Biochemist: The target is a DUF1244 domain-containing protein from Erythrobacter: MDTNTDPLDQLPDAVAATAFRRLVRHLRHRHDAQNIDLMGLAGFCRNCLADWIVDGGFDGDKATAREVIHGMPQDEWKATRQTPATPEQLARMEASLARNAKE

The starting minibinder is: SLKDFSNKELVKFFEKYAKRRSTSIYMNALHMKLEEKFGKDYDDMSLSELLKDPKLKEVIIDFIGMNFGKYLNQ

The predicted pose of the binder on its target:
């Protein structure tokens, strides 16, 4: 019998949820780390987290999921926290996406 | 060539290869790229909707080619 018993999959839901909420609140605090910066560093961003809670069964639409993640409506986040992407940030994002595609 | 694909074929090709990691990651990246280039918020638009605009489609084909072009010979 060959099974994949990843310790992450063994984490109790309540423990995982506590960690996730702490991560999300920390990302809200660190708004200097733009969504484009997160894409360049790690190949995902806050909007990805919103999409992933929807994938996990969040009972609401994407706009509400984005509000859950950002702690405010996304239009307000863009107006008060987000800065325009620079060519350097976009180039880093493109390179990061290439690293995501590696198998 | 991706230029010869219909919009339906482009969507199917994108979805097939984006899901290897996460379709959400590539859609959010595409939205960011389009917003920088055209100065509009595209975050609520699907790939099918975006492809209806020829100027967006040109950028989308380039984006798909950059990320998934290696799969065209399969």
């Amino acid at each position: 019998m060959d099974t994949n018993t990843d310790p992450l999959d063994q984490l109790p839901d309540a423990v995982a949820a506590t960690a996730f909420r702490r991560l999300v609140r920390h990302l809200r605090h660190r708004h200097d780390a733009q969504n484009i910066d997160l894409m360049g560093l790690a190949g995902f961003c806050r909007n990805c987290l919103a999409d992933w809670i929807v994938d996990g069964g969040f009972d609401g639409d994407k706009a509400t999921a984005r509000e859950v993640i950002h702690g405010m409506p996304q239009d307000e986040w863009k107006a008060t926290r987000q800065t325009p992407a620079t060519p350097e940030q976009l180039a880093r994002m493109e390179a990061s996406l290439a690293r995501n595609a590696k198998e | 060539s991706l230029k010869d694909f219909s919009n339906k074929e482009l969507v199917k090709f994108f979805e097939k290869y984006a899901k290897r990691r996460s379709t959400s990651i590539y859609m959010n990246a595409l939205h960011m790229k389009l917003e920088e280039k055209f100065g509009k918020d595209y975050d609520d638009m699907s790939l099918s909707e975006l492809l209806k605009d020829p100027k967006l489609k040109e950028v989308i084909i380039d984006f798909i080619g950059m990320n998934f072009g290696k799969y065209l010979n399969q």

Structural biologist: None of these binders has been made or tested, so structures and binding effects alike are predictions.

Biochemist: The first trial is S22→V, at a binder loop serine that hydrogen-bonds to target W52. How would it fare?

Structural biologist: Likely far worse than the starting sequence. Valine touches W52 but cannot supply that hydrogen bond, and binder S24 turns from target D51 to W52. This spot seems to need a small polar group.

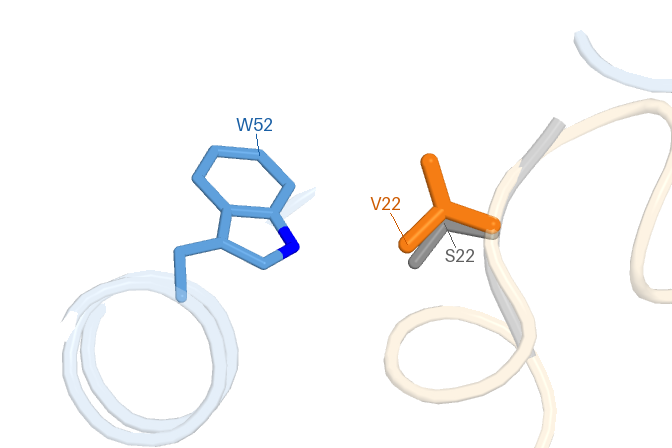
S22→V beside target W52, with the old side chain gray, the new one orange and target residues blue. The close-ups each come from a single predicted structure, whose polar contacts are dashed; the discussion ignores those that don't recur across predictions.

Biochemist: Take M32→D + E35→N, in the binder's second helix. M32 nestles among target N35, I36, M39, C45 and M93, while E35 pairs with target K78. Is binding compromised?

Structural biologist: Yes, the prediction is weaker binding. Aspartate keeps only I36 and M93, and asparagine finds no steady partner. A charge in that largely greasy pocket is probably costly, though the substitutions come together.

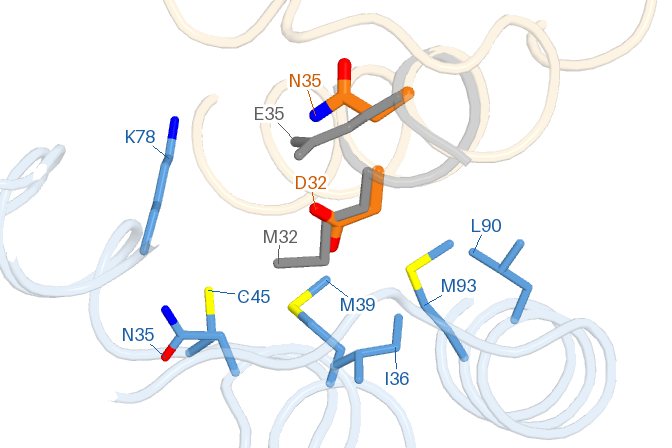
M32→D + E35→N with target I36, M39, K78 and M93.

Biochemist: Binder R21, in the first helix, hydrogen-bonds to the backbone of target N100. Is R21→K better, worse or a tie?

Structural biologist: A predicted tie. Lysine keeps the bond and rests against N100, so either long, basic side chain seems to serve.

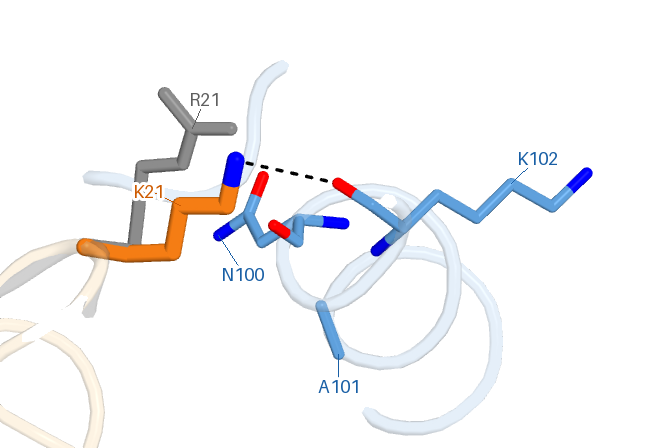
R21→K near target N100, A101 and K102.

Biochemist: Binder A29, in the second helix, sits against target M93 and L97. How would A29→W compare with the parent sequence?

Structural biologist: Likely much worse. Tryptophan also reaches target M39 and E94, and binder N67 meets L97, but the bulky ring probably keeps the helix from seating well.

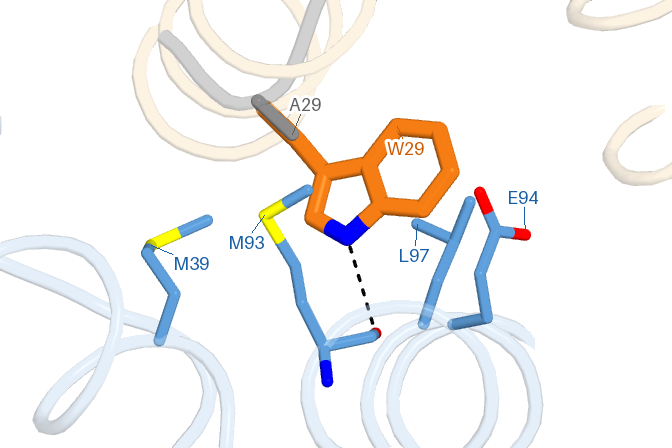
A29→W among target M39, M93, E94 and L97.

Biochemist: Does E35→L + K70→L hurt binding? Binder E35 has its salt bridge to target K78, and K70, in the fourth helix, grazes target A101.

Structural biologist: No, it is predicted to match the parent sequence. L35 just brushes target Q82, L70 has no lasting contact, and binder Y71 bonds to the A101 backbone. The salt bridge looks dispensable here.

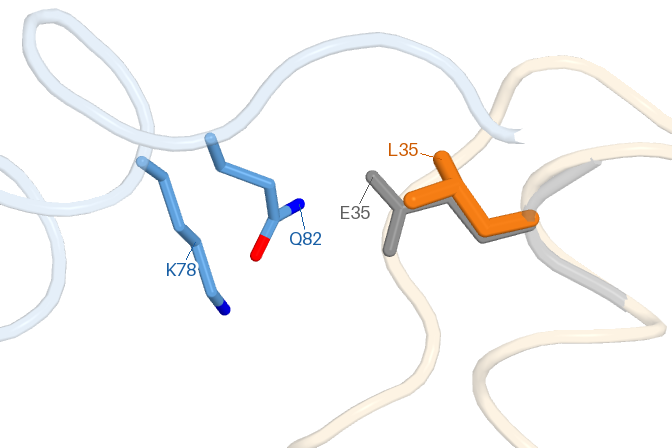
E35→L near target K78 and Q82.

Biochemist: Binder M66, in the fourth helix, leans on target E94. What is the call on M66→L?

Structural biologist: A tie, by prediction. Leucine makes the same contact, so methionine apparently offers nothing special.

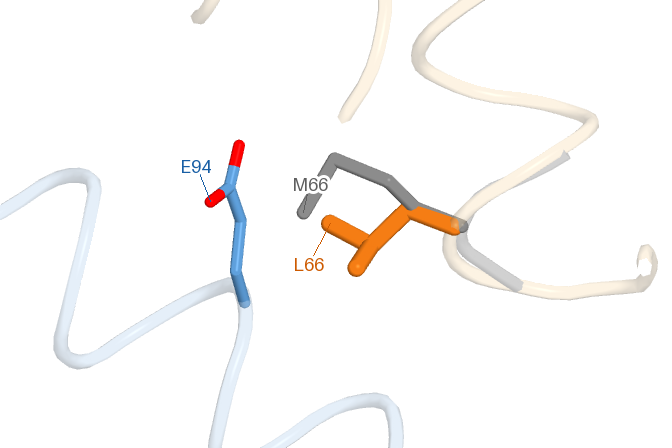
M66→L beside target E94.

Biochemist: Suppose the binder carries A29→I, replacing the alanine against target M93 and L97. How would it do?

Structural biologist: Likely worse. Isoleucine adds target M39, but binder S22 and S24 lose their hydrogen bonds to target W52 and D51. As with tryptophan, extra bulk seems to displace the helix.

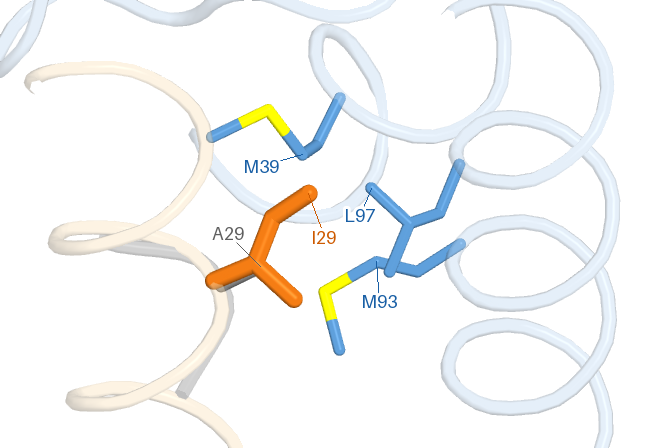
A29→I with target M39, M93 and L97.

Biochemist: Binder F63, in the fourth helix, touches target L97. Does F63→L weaken binding?

Structural biologist: No, the modelled binding holds. Leucine has no steady target contact, suggesting that the ring's contact contributes little.

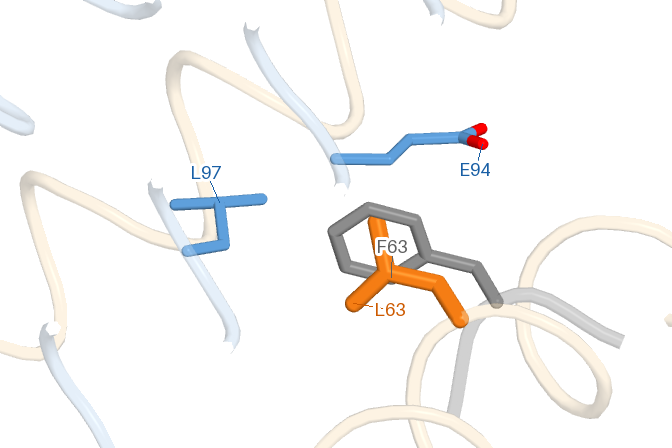
F63→L near target E94 and L97.

Biochemist: Binder I25, in the second helix, contacts target G43, F44, C48 and W52. Better, worse or level for I25→V?

Structural biologist: Predicted level. Valine loses W52 but keeps the rest, while binder Y26 gains hydrogen bonds to the backbone of target L97 and A101. A smaller branched hydrophobe seems sufficient.

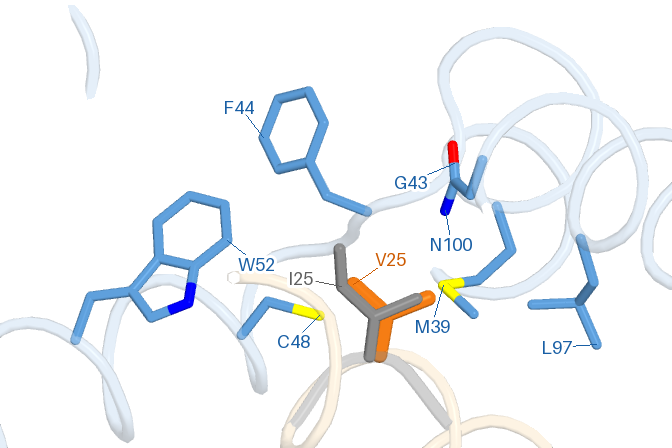
I25→V with target G43, F44, C48 and W52.

Biochemist: How would Y26→W + D43→N fare? Binder Y26, in the second helix, lies on target L97. Binder D43, in a loop, bonds through its backbone to target R66, hydrogen-bonds to Q74 and pairs with K78.

Structural biologist: Likely on par with the parent sequence. Tryptophan spreads over target L97, N100 and A101, while asparagine keeps only the R66 bond, and binder I25 loses some packing. Gains and losses may cancel, or neither may matter much.

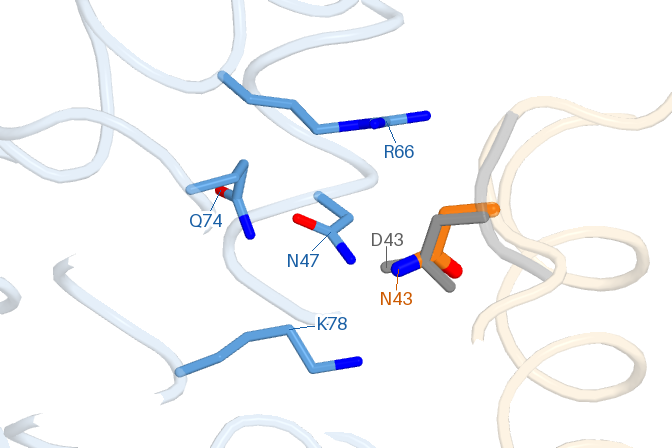
D43→N near target R66, Q74 and K78.

Biochemist: Does R21→L + D43→G compromise binding? It replaces the binder arginine bonded to target N100 and that same loop aspartate.

Structural biologist: Yes, binding is predicted to suffer. Leucine touches N100 without a hydrogen bond, and glycine trades the aspartate's partners for a backbone bond to target K62. The missing bond or a looser loop could be responsible.

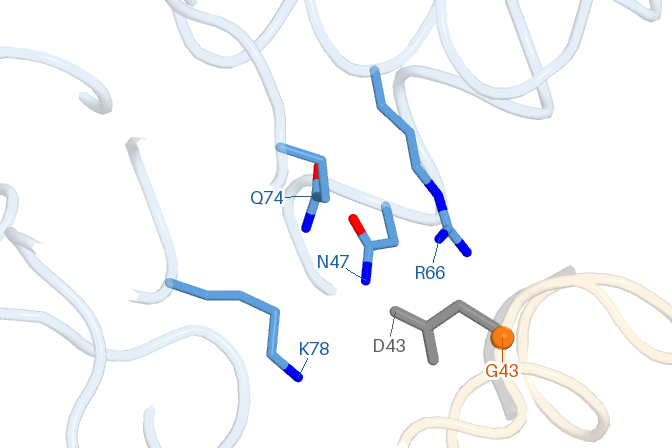
D43→G near target R66, Q74 and K78.

Biochemist: What is the verdict on S24→A + A29→G, both in the second helix? Binder S24 hydrogen-bonds to target D51, and A29 meets target M93 and L97.

Structural biologist: Predicted better, so this becomes the parent sequence. Alanine still touches D51, and glycine only skims target M39, M93 and L97. Binder Y26 gains hydrogen bonds to the target backbone at L97 and A101, as does binder N67 at A98. Less bulk may let the helix settle, but neither substitution can take sole credit.

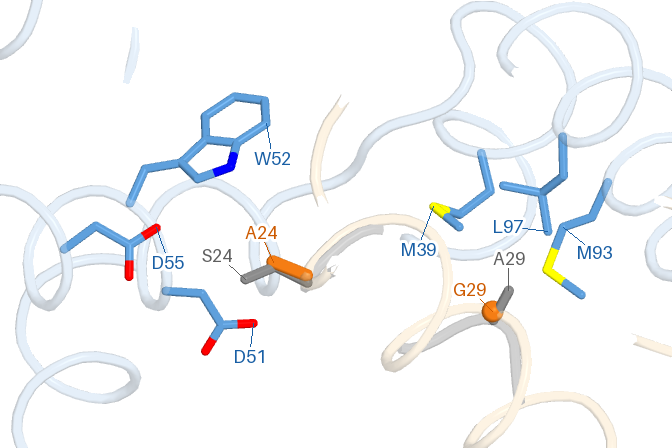
S24→A + A29→G with target M39, D51, M93 and L97.

Biochemist: Binder A24 now rests against target D51. How would A24→H compare?

Structural biologist: Likely about the same. Histidine keeps D51 and hydrogen-bonds to target D55, but binder S22 and N28 lose packing against the target, perhaps offsetting the gain.

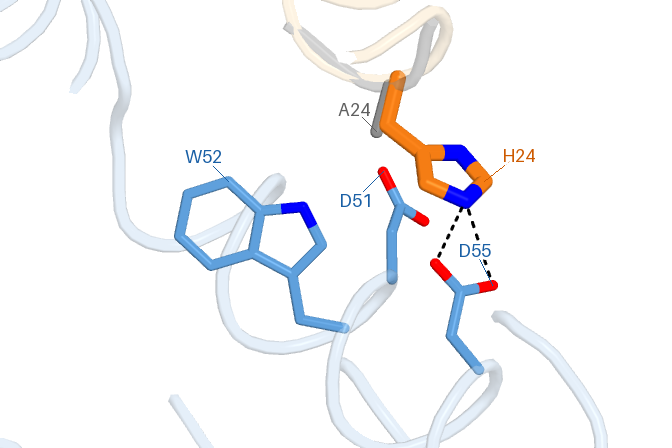
A24→H with target D51, W52 and D55.

Biochemist: Binder M32 sits among target N35, I36, M39 and M93. Does M32→V cost anything?

Structural biologist: Yes, predicted binding falls. Valine reaches only M93. With the aspartate trial, this suggests the pocket needs a long side chain, and hydrophobicity alone is not enough.

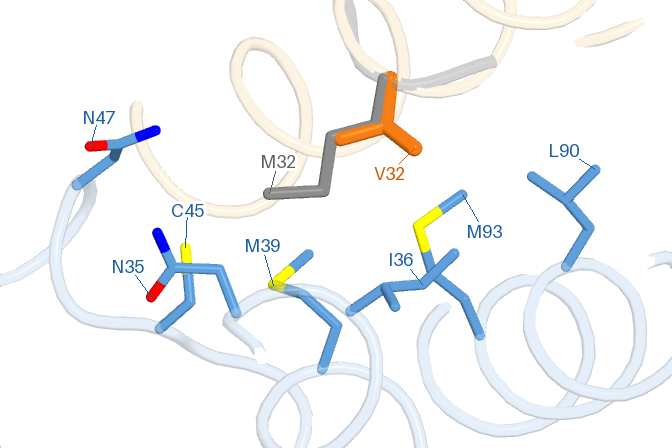
M32→V with target N35, I36, M39 and M93.

Biochemist: Consider A24→Y + K33→R. Binder A24 touches target D51, and K33, on the same helix, forms a salt bridge with target E94. Better, worse or tied?

Structural biologist: Predicted worse. Tyrosine keeps D51 and hydrogen-bonds to target D55, arginine preserves the salt bridge, and binder S22 loses packing against target W52. Histidine caused similar shifts without penalty, so the contacts leave this unexplained.

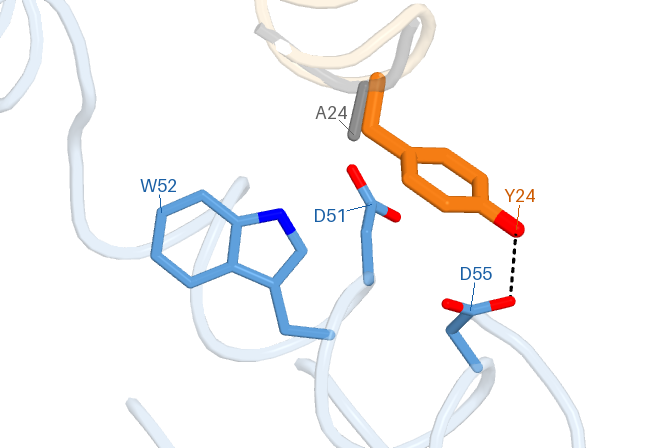
A24→Y with target D51, W52 and D55.

Biochemist: Binder Y26 lies on target L97 and hydrogen-bonds to the backbone there and at A101. How would Y26→F fare?

Structural biologist: Likely better, and it is carried forward. Phenylalanine gives up those bonds and covers target L97, N100 and A101. The ring may fit more snugly without a hydroxyl that must shed water and find partners.

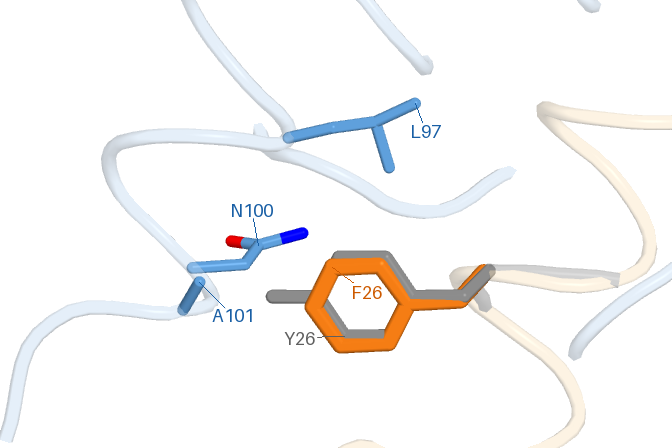
Y26→F against target L97, N100 and A101.

Biochemist: Binder E36, in the second helix, contacts target A85 and L90. Does E36→Y compromise binding?

Structural biologist: No, it is a predicted improvement and joins the parent sequence. Tyrosine keeps both contacts and adds target P87, while binder K33 meets L90 and contacts around target R66 rearrange. A ring plausibly suits this nonpolar patch better than a carboxylate.

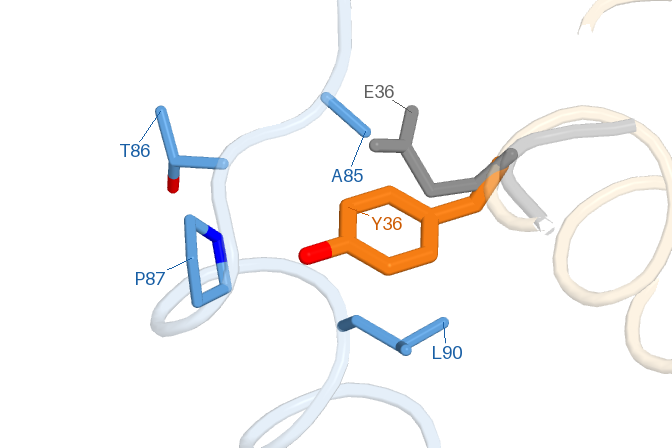
E36→Y with target A85, P87 and L90.

Biochemist: How do you rate R20→K + G29→A? Binder R20, in the first helix, pairs with target E103, and G29 skims target M39, M93 and L97.

Structural biologist: Worse, by prediction. Lysine has no stable partner, and alanine presses on M93 and L97. Binder S22 loses its bond to target W52, and binder D43 and D44 lose theirs to target R66. Crowding at 29 would fit earlier trials, but the lost E103 salt bridge may also count.

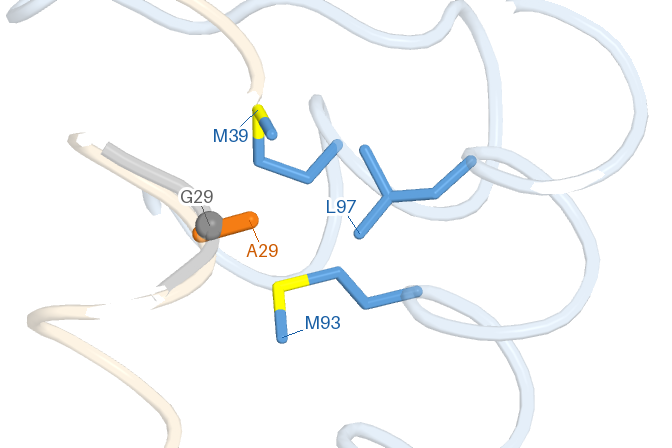
G29→A with target M39, M93 and L97.

Biochemist: Binder N28, in the second helix, touches target N47 and C48 and hydrogen-bonds to D51. How would N28→A do?

Structural biologist: Likely on par, so the parent sequence stays. Alanine touches target M39 instead, and binder D43 picks up a hydrogen bond to N47. The asparagine's contacts appear replaceable.

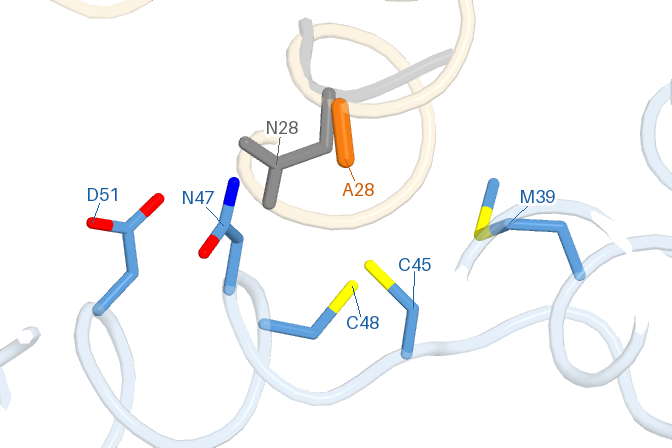
N28→A with target M39, N47, C48 and D51.

Biochemist: Which design comes out best overall?

Structural biologist: The one carrying S24→A + Y26→F + A29→G + E36→Y, predicted to bind far better than the start, with a confidently modelled interface: SLKDFSNKELVKFFEKYAKRRSTAIFMNGLHMKLEYKFGKDYDDMSLSELLKDPKLKEVIIDFIGMNFGKYLNQ

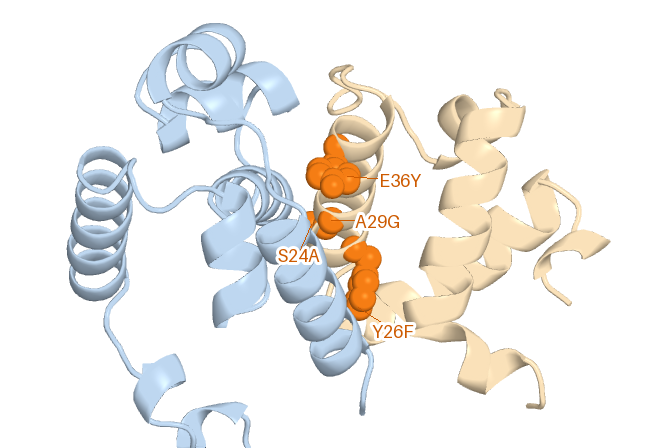
The whole final complex, with the target pale blue, the binder pale orange and side chains that differ from the start as orange spheres.

Biochemist: So what does this target want from a binder?

Structural biologist: The predictions favor a closely seated second helix with well-fitted hydrophobic side chains. That means a long methionine at binder 32 for the pocket around target I36, M39 and M93, phenylalanine at 26 over target L97, N100 and A101, and tyrosine at 36 against target A85, P87 and L90. Binder 25 takes isoleucine or valine. Position 29 should stay tiny, with glycine favored in combination with alanine at 24.

Among polar contacts, the predictions favor serine at binder 22 for target W52. The best design also keeps binder R20 and K33 opposite target E103 and E94, and an acidic loop facing target R66 and K78, though their separate worth is unsettled. Binder 28, 35, 63 and 66 tolerate the replacements that tie here.

Avoid bulk at binder 29, a short side chain at 32 and valine at 22. Extra contacts alone are a poor guide, since both larger residues at 29 touch more of the target yet lower predicted binding.